A nanobody against a Corynebacterium sensor histidine kinase

An exposed phenylalanine sat amid the strands of the target, a sensor histidine kinase from Corynebacterium, with valines and acidic side chains around it. All structures and binding effects described here were inferred by computation, and none was measured.

Target sequence: TPRRTLPEQVRALAQSAQDRQRALGEPLEVQVNVVDVVGPAAEVVERVVREGLSNVVRHAHASKAVVTVDKLGDTVTVDVFDNGRGMSGKEGFGLRGLRARVEEAGGELSVEGNVLAATLPIQRKEAP

Starting nanobody sequence: EVQLVESGGGLVQAGGSLRLSCVASGIILDYNITAWYRQPPGNERDWVATIAKDFVMPADSVKGRFTVSRDNAKNTLYLQMNSLEPEDTATYYCWDSRSSIWGQGTLVTVSS

Predicted starting complex, target first:
């Protein structure tokens, strides 16, 4: 069975988040702007989006979120941000695990308040 | 060296307007998520607004009053603040997602 493309995966995650919040009476609109990414980077992108949207739904007052996956040269950017309350304090277990995965793939993860942003090489960075 | 430098703060009367600037050097803001935050005296830093390539998202508390924009030719992020209220008194900071750095801040004081 053919795998879903990354855009299909991201749109499914967004729809799931919207459906979940609608069922709870706290409607959430998720806008998705995603280019396709293939190869190992795509799995990491999916995890960033999944963790980002999980954080959005945990902020009880967000009504809008944006997910963007784009390419800049040989780098993929992945951003998830919302209009709710941001995260405070130290990174939880989920974010630490995500950071490790992003860094293992040669990327960087930035988290500030209601913004989760990652950069990844399209190809895995070679060790020197 | 990567730096963000805020400017444009000052004293303004309630109902007034002020435009803040954040000039970046050592990075190019064009494709980054960048944001304005503020820290009221004696309080935690609060999110004000975020700008990404095609989207601006203000916090509910400033929606309709504050507008974020970016001038890529000048590598500068702006915050246009209208209908200012005393509750808007704070040190305003810009933040860049790629570098994860903050500016030094610019103080805005809104008097009644």
């Amino acid at each position: 069975t053919p795998r879903r493309t990354l855009p299909e995966q991201v749109r499914a995650l967004a729809q799931s988040a919207q459906d979940r919040q609608r069922a709870l009476g706290e409607p959430l609109e998720v806008q998705v702007n995603v280019v396709d990414v293939v190869g190992p980077a795509a799995e990491v992108v999916e995890r960033v989006v999944r963790e980002g949207l999980s954080n959005v739904v945990r902020h009880a007052h967000a009504s809008k979120a944006v997910v963007t996956v784009d390419k800049l040269g040989d780098t993929v950017t992945v951003d998830v941000f919302d209009n709710g309350r941001g995260m405070s304090g130290k990174e939880g277990f989920g974010l630490r695990g995500l950071r490790a995965r992003v860094e293992e793939a040669g990327g960087e993860l930035s988290v500030e308040g209601n913004v989760l942003a990652a950069t990844l090489p399209i190809q895995r960075k070679e060790a020197p | 060296e990567v730096q963000l430098v805020e400017s444009g703060g000052g004293l303004v009367q309630a109902g007034g307007s002020l435009r803040l600037s954040c000039v970046a050097s050592g990075i190019i803001l064009d494709y980054n998520i960048t944001a304005w935050y503020r820290q009221p005296p004696g309080n935690e830093r609060d999110w004000v607004a975020t700008i990404a390539k095609d989207f601006v998202m203000p916090a509910d508390s400033v929606k309709g009053r504050f507008t974020v924009s970016r001038d890529n030719a000048k590598n500068t992020l702006y915050l246009q603040m209208n209908s200012l209220e005393p509750e808007d008194t704070a040190t305003y900071y810009c933040w860049d997602s790629r570098s994860s750095i903050w500016g030094q801040g610019t103080l805005v004081t809104v008097s009644s």

Numbering was sequential along each chain, not by an antibody scheme. That phenylalanine, target Phe81, initially met binder Ile33, Thr50, Ala52 and Met57. Each mutant was made from the best binder so far, the current lead, and compared with it.

Tyr31Val + Ser100Leu lowered predicted affinity. In CDR1, Tyr31 had rested against target Leu72, while Ser100 in CDR3 had hydrogen-bonded to target Ser110. The mutant could not be placed reliably, but valine's shorter reach and leucine's lack of a hydroxyl were plausible costs.

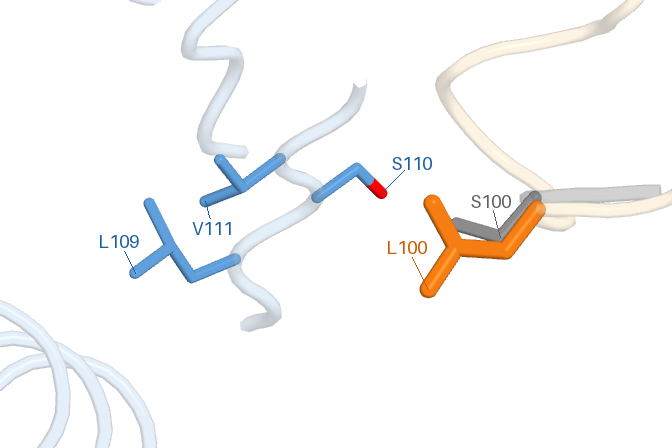
Ser100Leu is overlaid on the earlier pose near target Ser110, with the old side chain gray, the new orange and target residues blue. Only one of the repeated predictions is pictured each time, with dashes for its possible hydrogen bonds; some don't hold up in repeat predictions, and the text doesn't count them.

With Ser97Gly + Arg98Pro, predicted affinity decreased sharply. The backbone of binder Ser97 had hydrogen-bonded to target Ser110, while its neighbour Arg98 only grazed the surface. No dependable complex emerged; flexible glycine beside rigid proline may have reshaped CDR3.

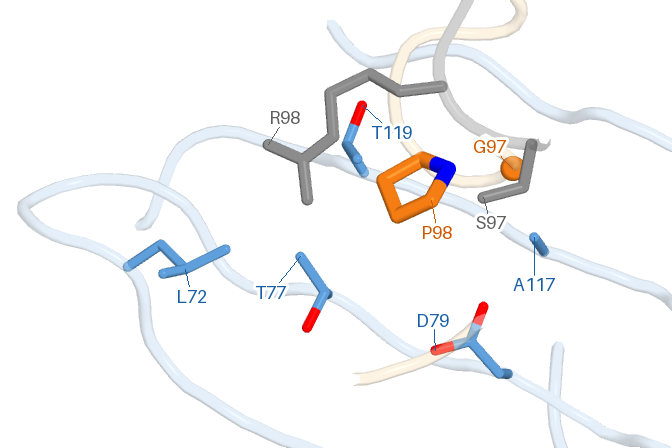
Ser97Gly + Arg98Pro is shown with target Thr77, Asp79 and Thr119.

Predicted affinity was also much lower for Lys53Val + Phe55Asp. These CDR2 replacements removed a salt bridge to target Asp70 and a ring covering target Gln31, Asn33 and Val66. Either loss could have mattered, and the new binding geometry remained uncertain.

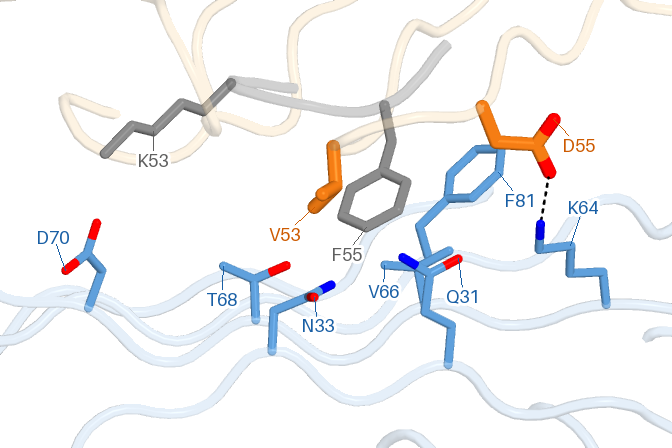
Lys53Val + Phe55Asp is shown with target Gln31, Asn33, Val66 and Asp70.

Tyr31Trp + Ile33Leu increased predicted affinity and became the current lead. In CDR1, Trp31 still met target Leu72, while Leu33 kept target Asp79 and Val115 but lost Phe81. Among other shifts, framework Tyr37 gained a hydrogen bond to target Asn114, and framework Trp47 reached target Phe81. The broader tryptophan may have covered the target leucine better, although neither replacement was tested alone.

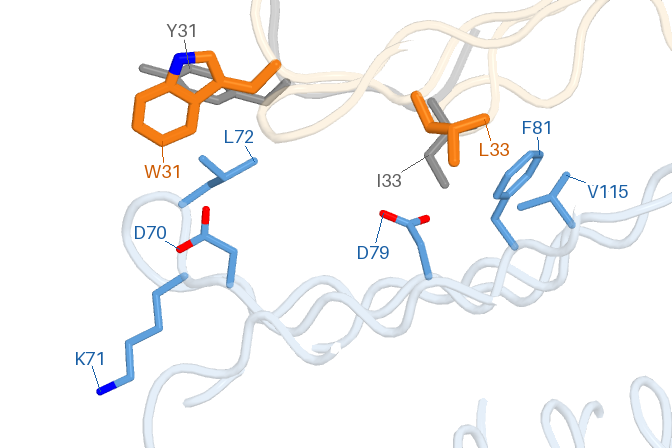
Tyr31Trp + Ile33Leu appears with target Leu72, Asp79, Phe81 and Val115.

Adding Ala52His + Met57Leu gave higher predicted affinity, and both CDR2 replacements were kept. Where Ala52 had no stable contact, His52 lay against target Phe81 and hydrogen-bonded to target Thr68 and Asp79, as a polar ring can. Leu57 retained methionine's contacts with target Lys64, Phe81 and Asn83 and added Val66 and Asp82. Either could explain the gain, which came despite losing the two recent framework contacts.

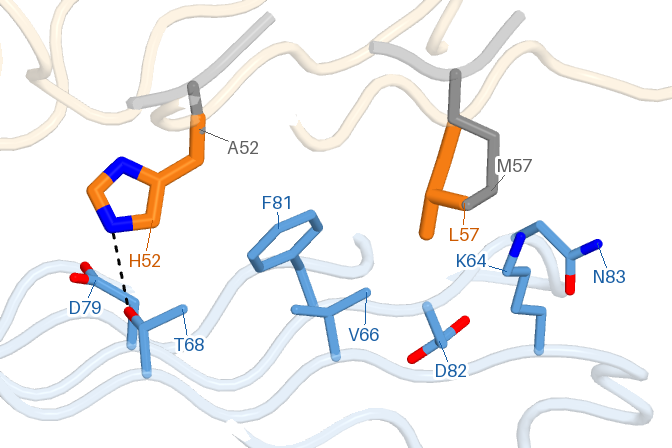
Ala52His + Met57Leu appears with target Val66, Thr68, Asp79 and Phe81.

Leu57Tyr decreased predicted affinity greatly. No trustworthy placement was found, but the long, rigid tyrosine probably fitted poorly where leucine had nestled by target Val66 and Phe81.

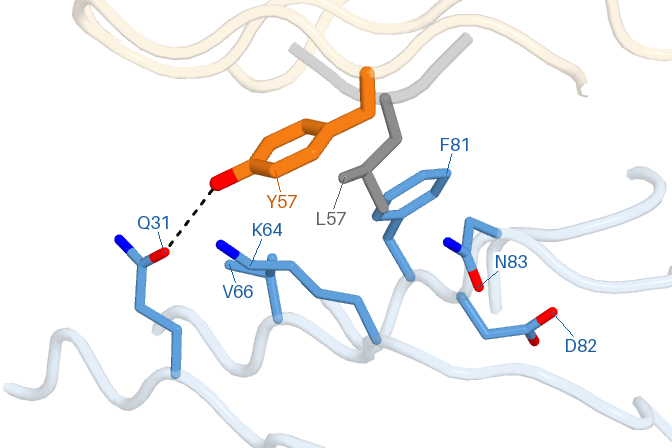
Leu57Tyr is shown with target Lys64, Val66, Phe81 and Asn83.

For Lys53His + Trp95Asn, predicted affinity was far lower. His53 offered target Asp70 a hydrogen bond in place of a salt bridge. In CDR3, Trp95 had covered target Glu112 and Val115, whereas asparagine merely brushed the glutamate. Both charge pairing and nonpolar burial seemed to suffer.

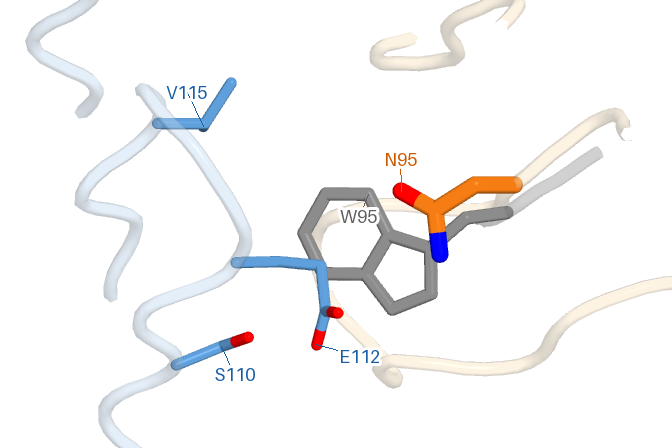
Trp95Asn is shown with target Ser110, Glu112 and Val115.

Ser97His + Ser100Thr brought a large decrease in predicted affinity. His97 reached target Val115, but both hydrogen bonds to target Ser110 disappeared, and binder Leu33 lost its own contact with that valine. Threonine retained a hydroxyl, suggesting that its positioning mattered too.

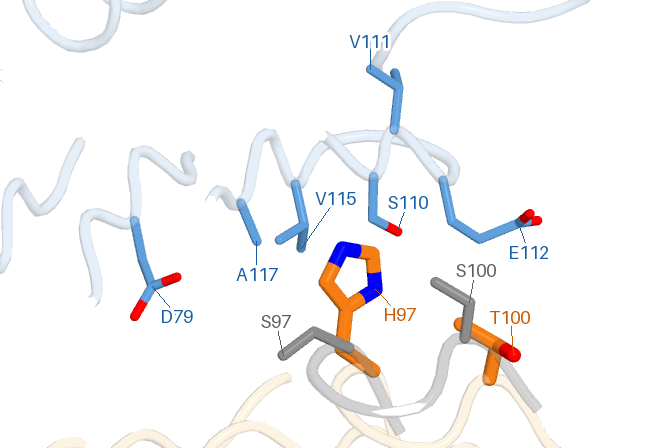
Ser97His + Ser100Thr appears with target Ser110, Glu112 and Val115.

Predicted affinity decreased with Lys53Arg + Leu57Glu. Arg53 preserved the salt bridge to target Asp70. Glu57 hydrogen-bonded to target Asn83 but let go of target Lys64, Val66 and Asp82, and binder His52 lost both hydrogen bonds. The new polar contact apparently could not repay those losses.

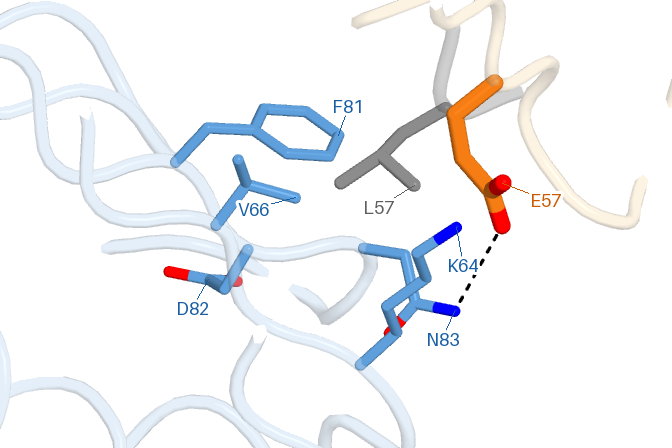
Leu57Glu is shown with target Lys64, Val66, Phe81 and Asn83.

Leu57Ala + Trp95Leu left predicted affinity much lower. Ala57 reached only target Phe81, Leu95 lost target Val115, and binder Tyr37 moved its hydrogen bonding from target Glu112 to Asn114. The smaller side chains probably left too much surface uncovered.

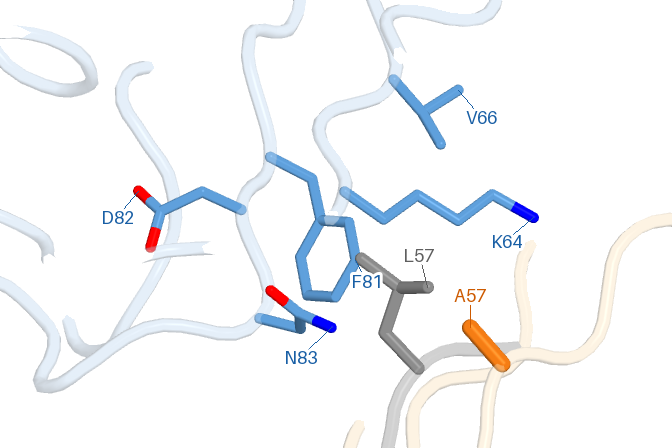
Leu57Ala is shown with target Val66, Phe81 and Asn83.

With Phe55Met + Arg98Asn, predicted affinity decreased steeply. In the current lead, Phe55 spanned target Gln31, Asn33, Val66, Thr68 and Phe81; methionine kept only Gln31 and Val66. Binder position 98 made little contact before or after. Losing the broad ring was a plausible cause, though not an isolated one.

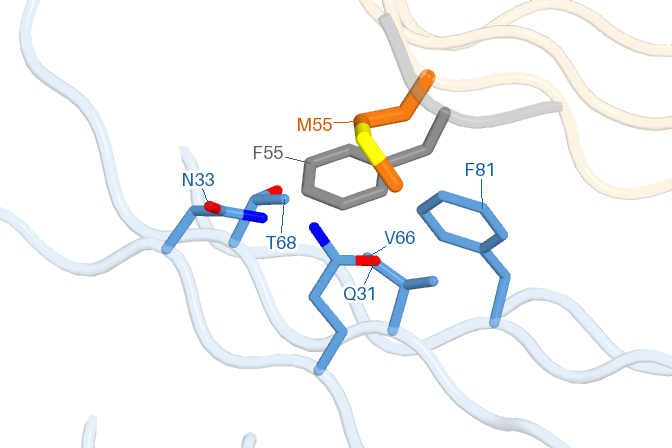
Phe55Met appears with target Gln31, Asn33, Val66, Thr68 and Phe81.

Thr50Ile + Phe55Leu had lower predicted affinity. Ile50 in CDR2 met target Phe81 as threonine had, but Leu55 touched only target Val66. This suggested that nonpolar character alone could not substitute for the ring's breadth.

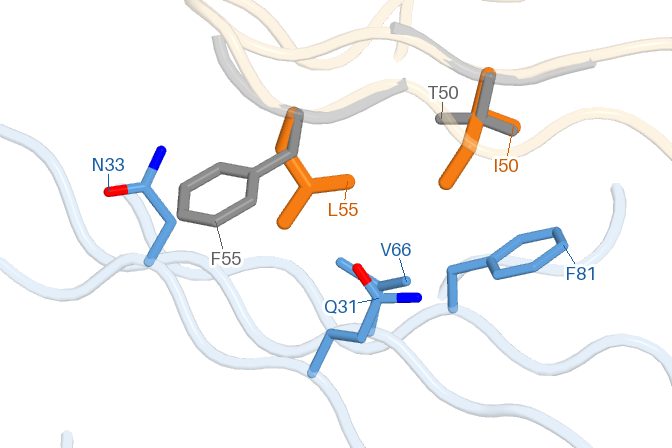
Thr50Ile + Phe55Leu appears with target Val66 and Phe81, the old binder overlaid on the new pose.

Pro58Tyr increased predicted affinity and was carried forward. Both side chains at this CDR2 position only skimmed target Asn83, and binder Lys63 now lay near target Lys64, normally a repulsive pairing. These contacts did not explain the gain; freeing the backbone from proline's constraint was one possibility.

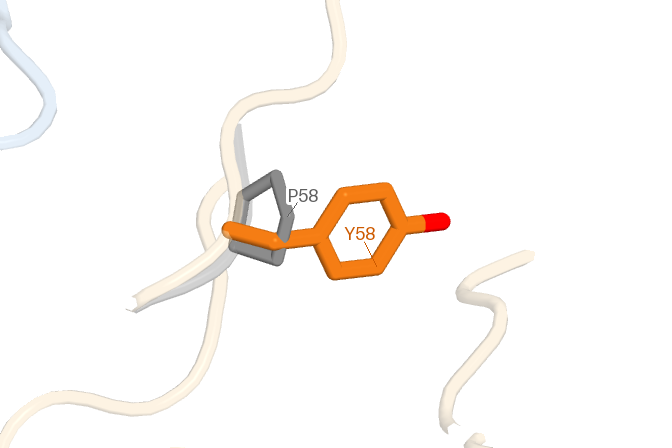
Pro58Tyr is shown with no target residue close enough to draw.

Predicted affinity was far lower for Phe55Met + Arg98Pro. Met55 lost target Thr68 and Phe81. In the current lead, Arg98 lay along target Thr77 and Thr119 and formed a salt bridge with target Asp79; proline did neither. Both losses may have contributed.

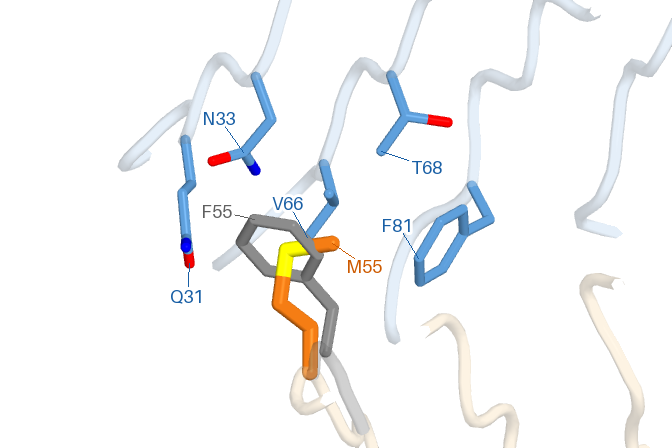
Phe55Met is shown with target Val66, Thr68 and Phe81.

Thr50Lys + Phe55Met greatly decreased predicted affinity. The complex could not be modelled with confidence, but a charge beside target Phe81 and the loss of the binder's aromatic ring were both possible penalties.

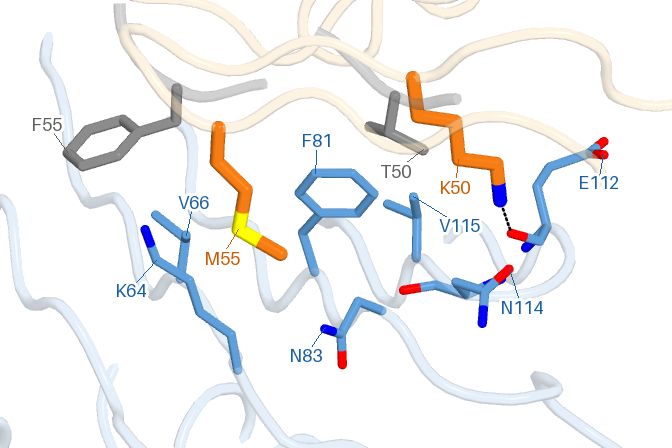
Thr50Lys + Phe55Met appears with target Val66, Phe81 and Val115.

Leu57Asp gave much lower predicted affinity. Its binding arrangement was unresolved. A short, charged side chain is costly to bury and probably could not replace leucine against target Val66 and Phe81, even with target Lys64 nearby.

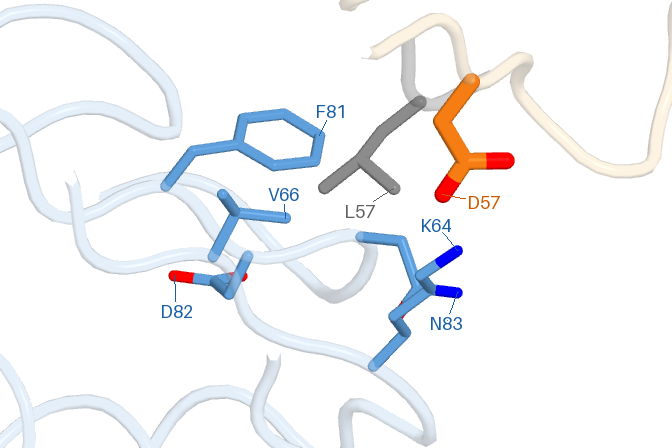
Leu57Asp is shown with target Lys64, Val66, Phe81 and Asp82.

With Trp95Arg + Ser100Asn, predicted affinity decreased sharply. Arg95 hydrogen-bonded to target Ser110 and touched target Glu112 without forming a salt bridge, but lost target Val115. Asn100 gave up serine's hydrogen bond, and binder Tyr37 lost its bond to the target backbone. An opposite charge near the glutamate apparently did not compensate.

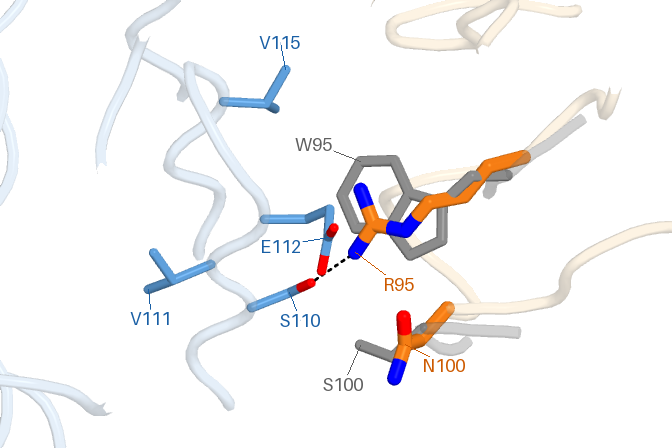
Trp95Arg + Ser100Asn appears with target Ser110, Glu112 and Val115.

The best design overall carried Tyr31Trp + Ile33Leu + Ala52His + Met57Leu + Pro58Tyr. Its predicted affinity was far higher than the starting nanobody's, and its interface was modelled with confidence.

Final sequence: EVQLVESGGGLVQAGGSLRLSCVASGIILDWNLTAWYRQPPGNERDWVATIHKDFVLYADSVKGRFTVSRDNAKNTLYLQMNSLEPEDTATYYCWDSRSSIWGQGTLVTVSS

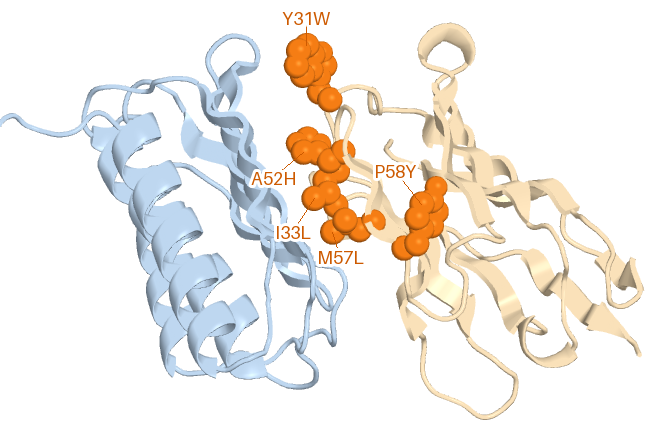
The whole final complex shows the target pale blue, the binder pale orange and the side chains that differ from the start as orange spheres.

The predictions favored a binder that surrounded target Phe81 and the nearby valines with well-fitted side chains: leucines at binder positions 33 and 57, a hydrogen-bonding histidine at 52, and broad rings at 55 and 95. Around that centre, they favored Trp31 against target Leu72, positive charges at 53 and 98 for target Asp70 and Asp79, and serines at 97 and 100 beside target Ser110. Binder Tyr37, Trp47 and Trp102 supplied framework contacts that were never varied. Tyr58 was the only gain isolated by a single replacement, and its cause remained unclear.

The predictions argued most directly against tyrosine or aspartate at binder position 57. Less conclusively, because the replacements came in pairs, they disfavored removing the rings at 55 and 95, neutralizing 53, placing lysine at 50 or proline at 98, and replacing the serines at 97 and 100.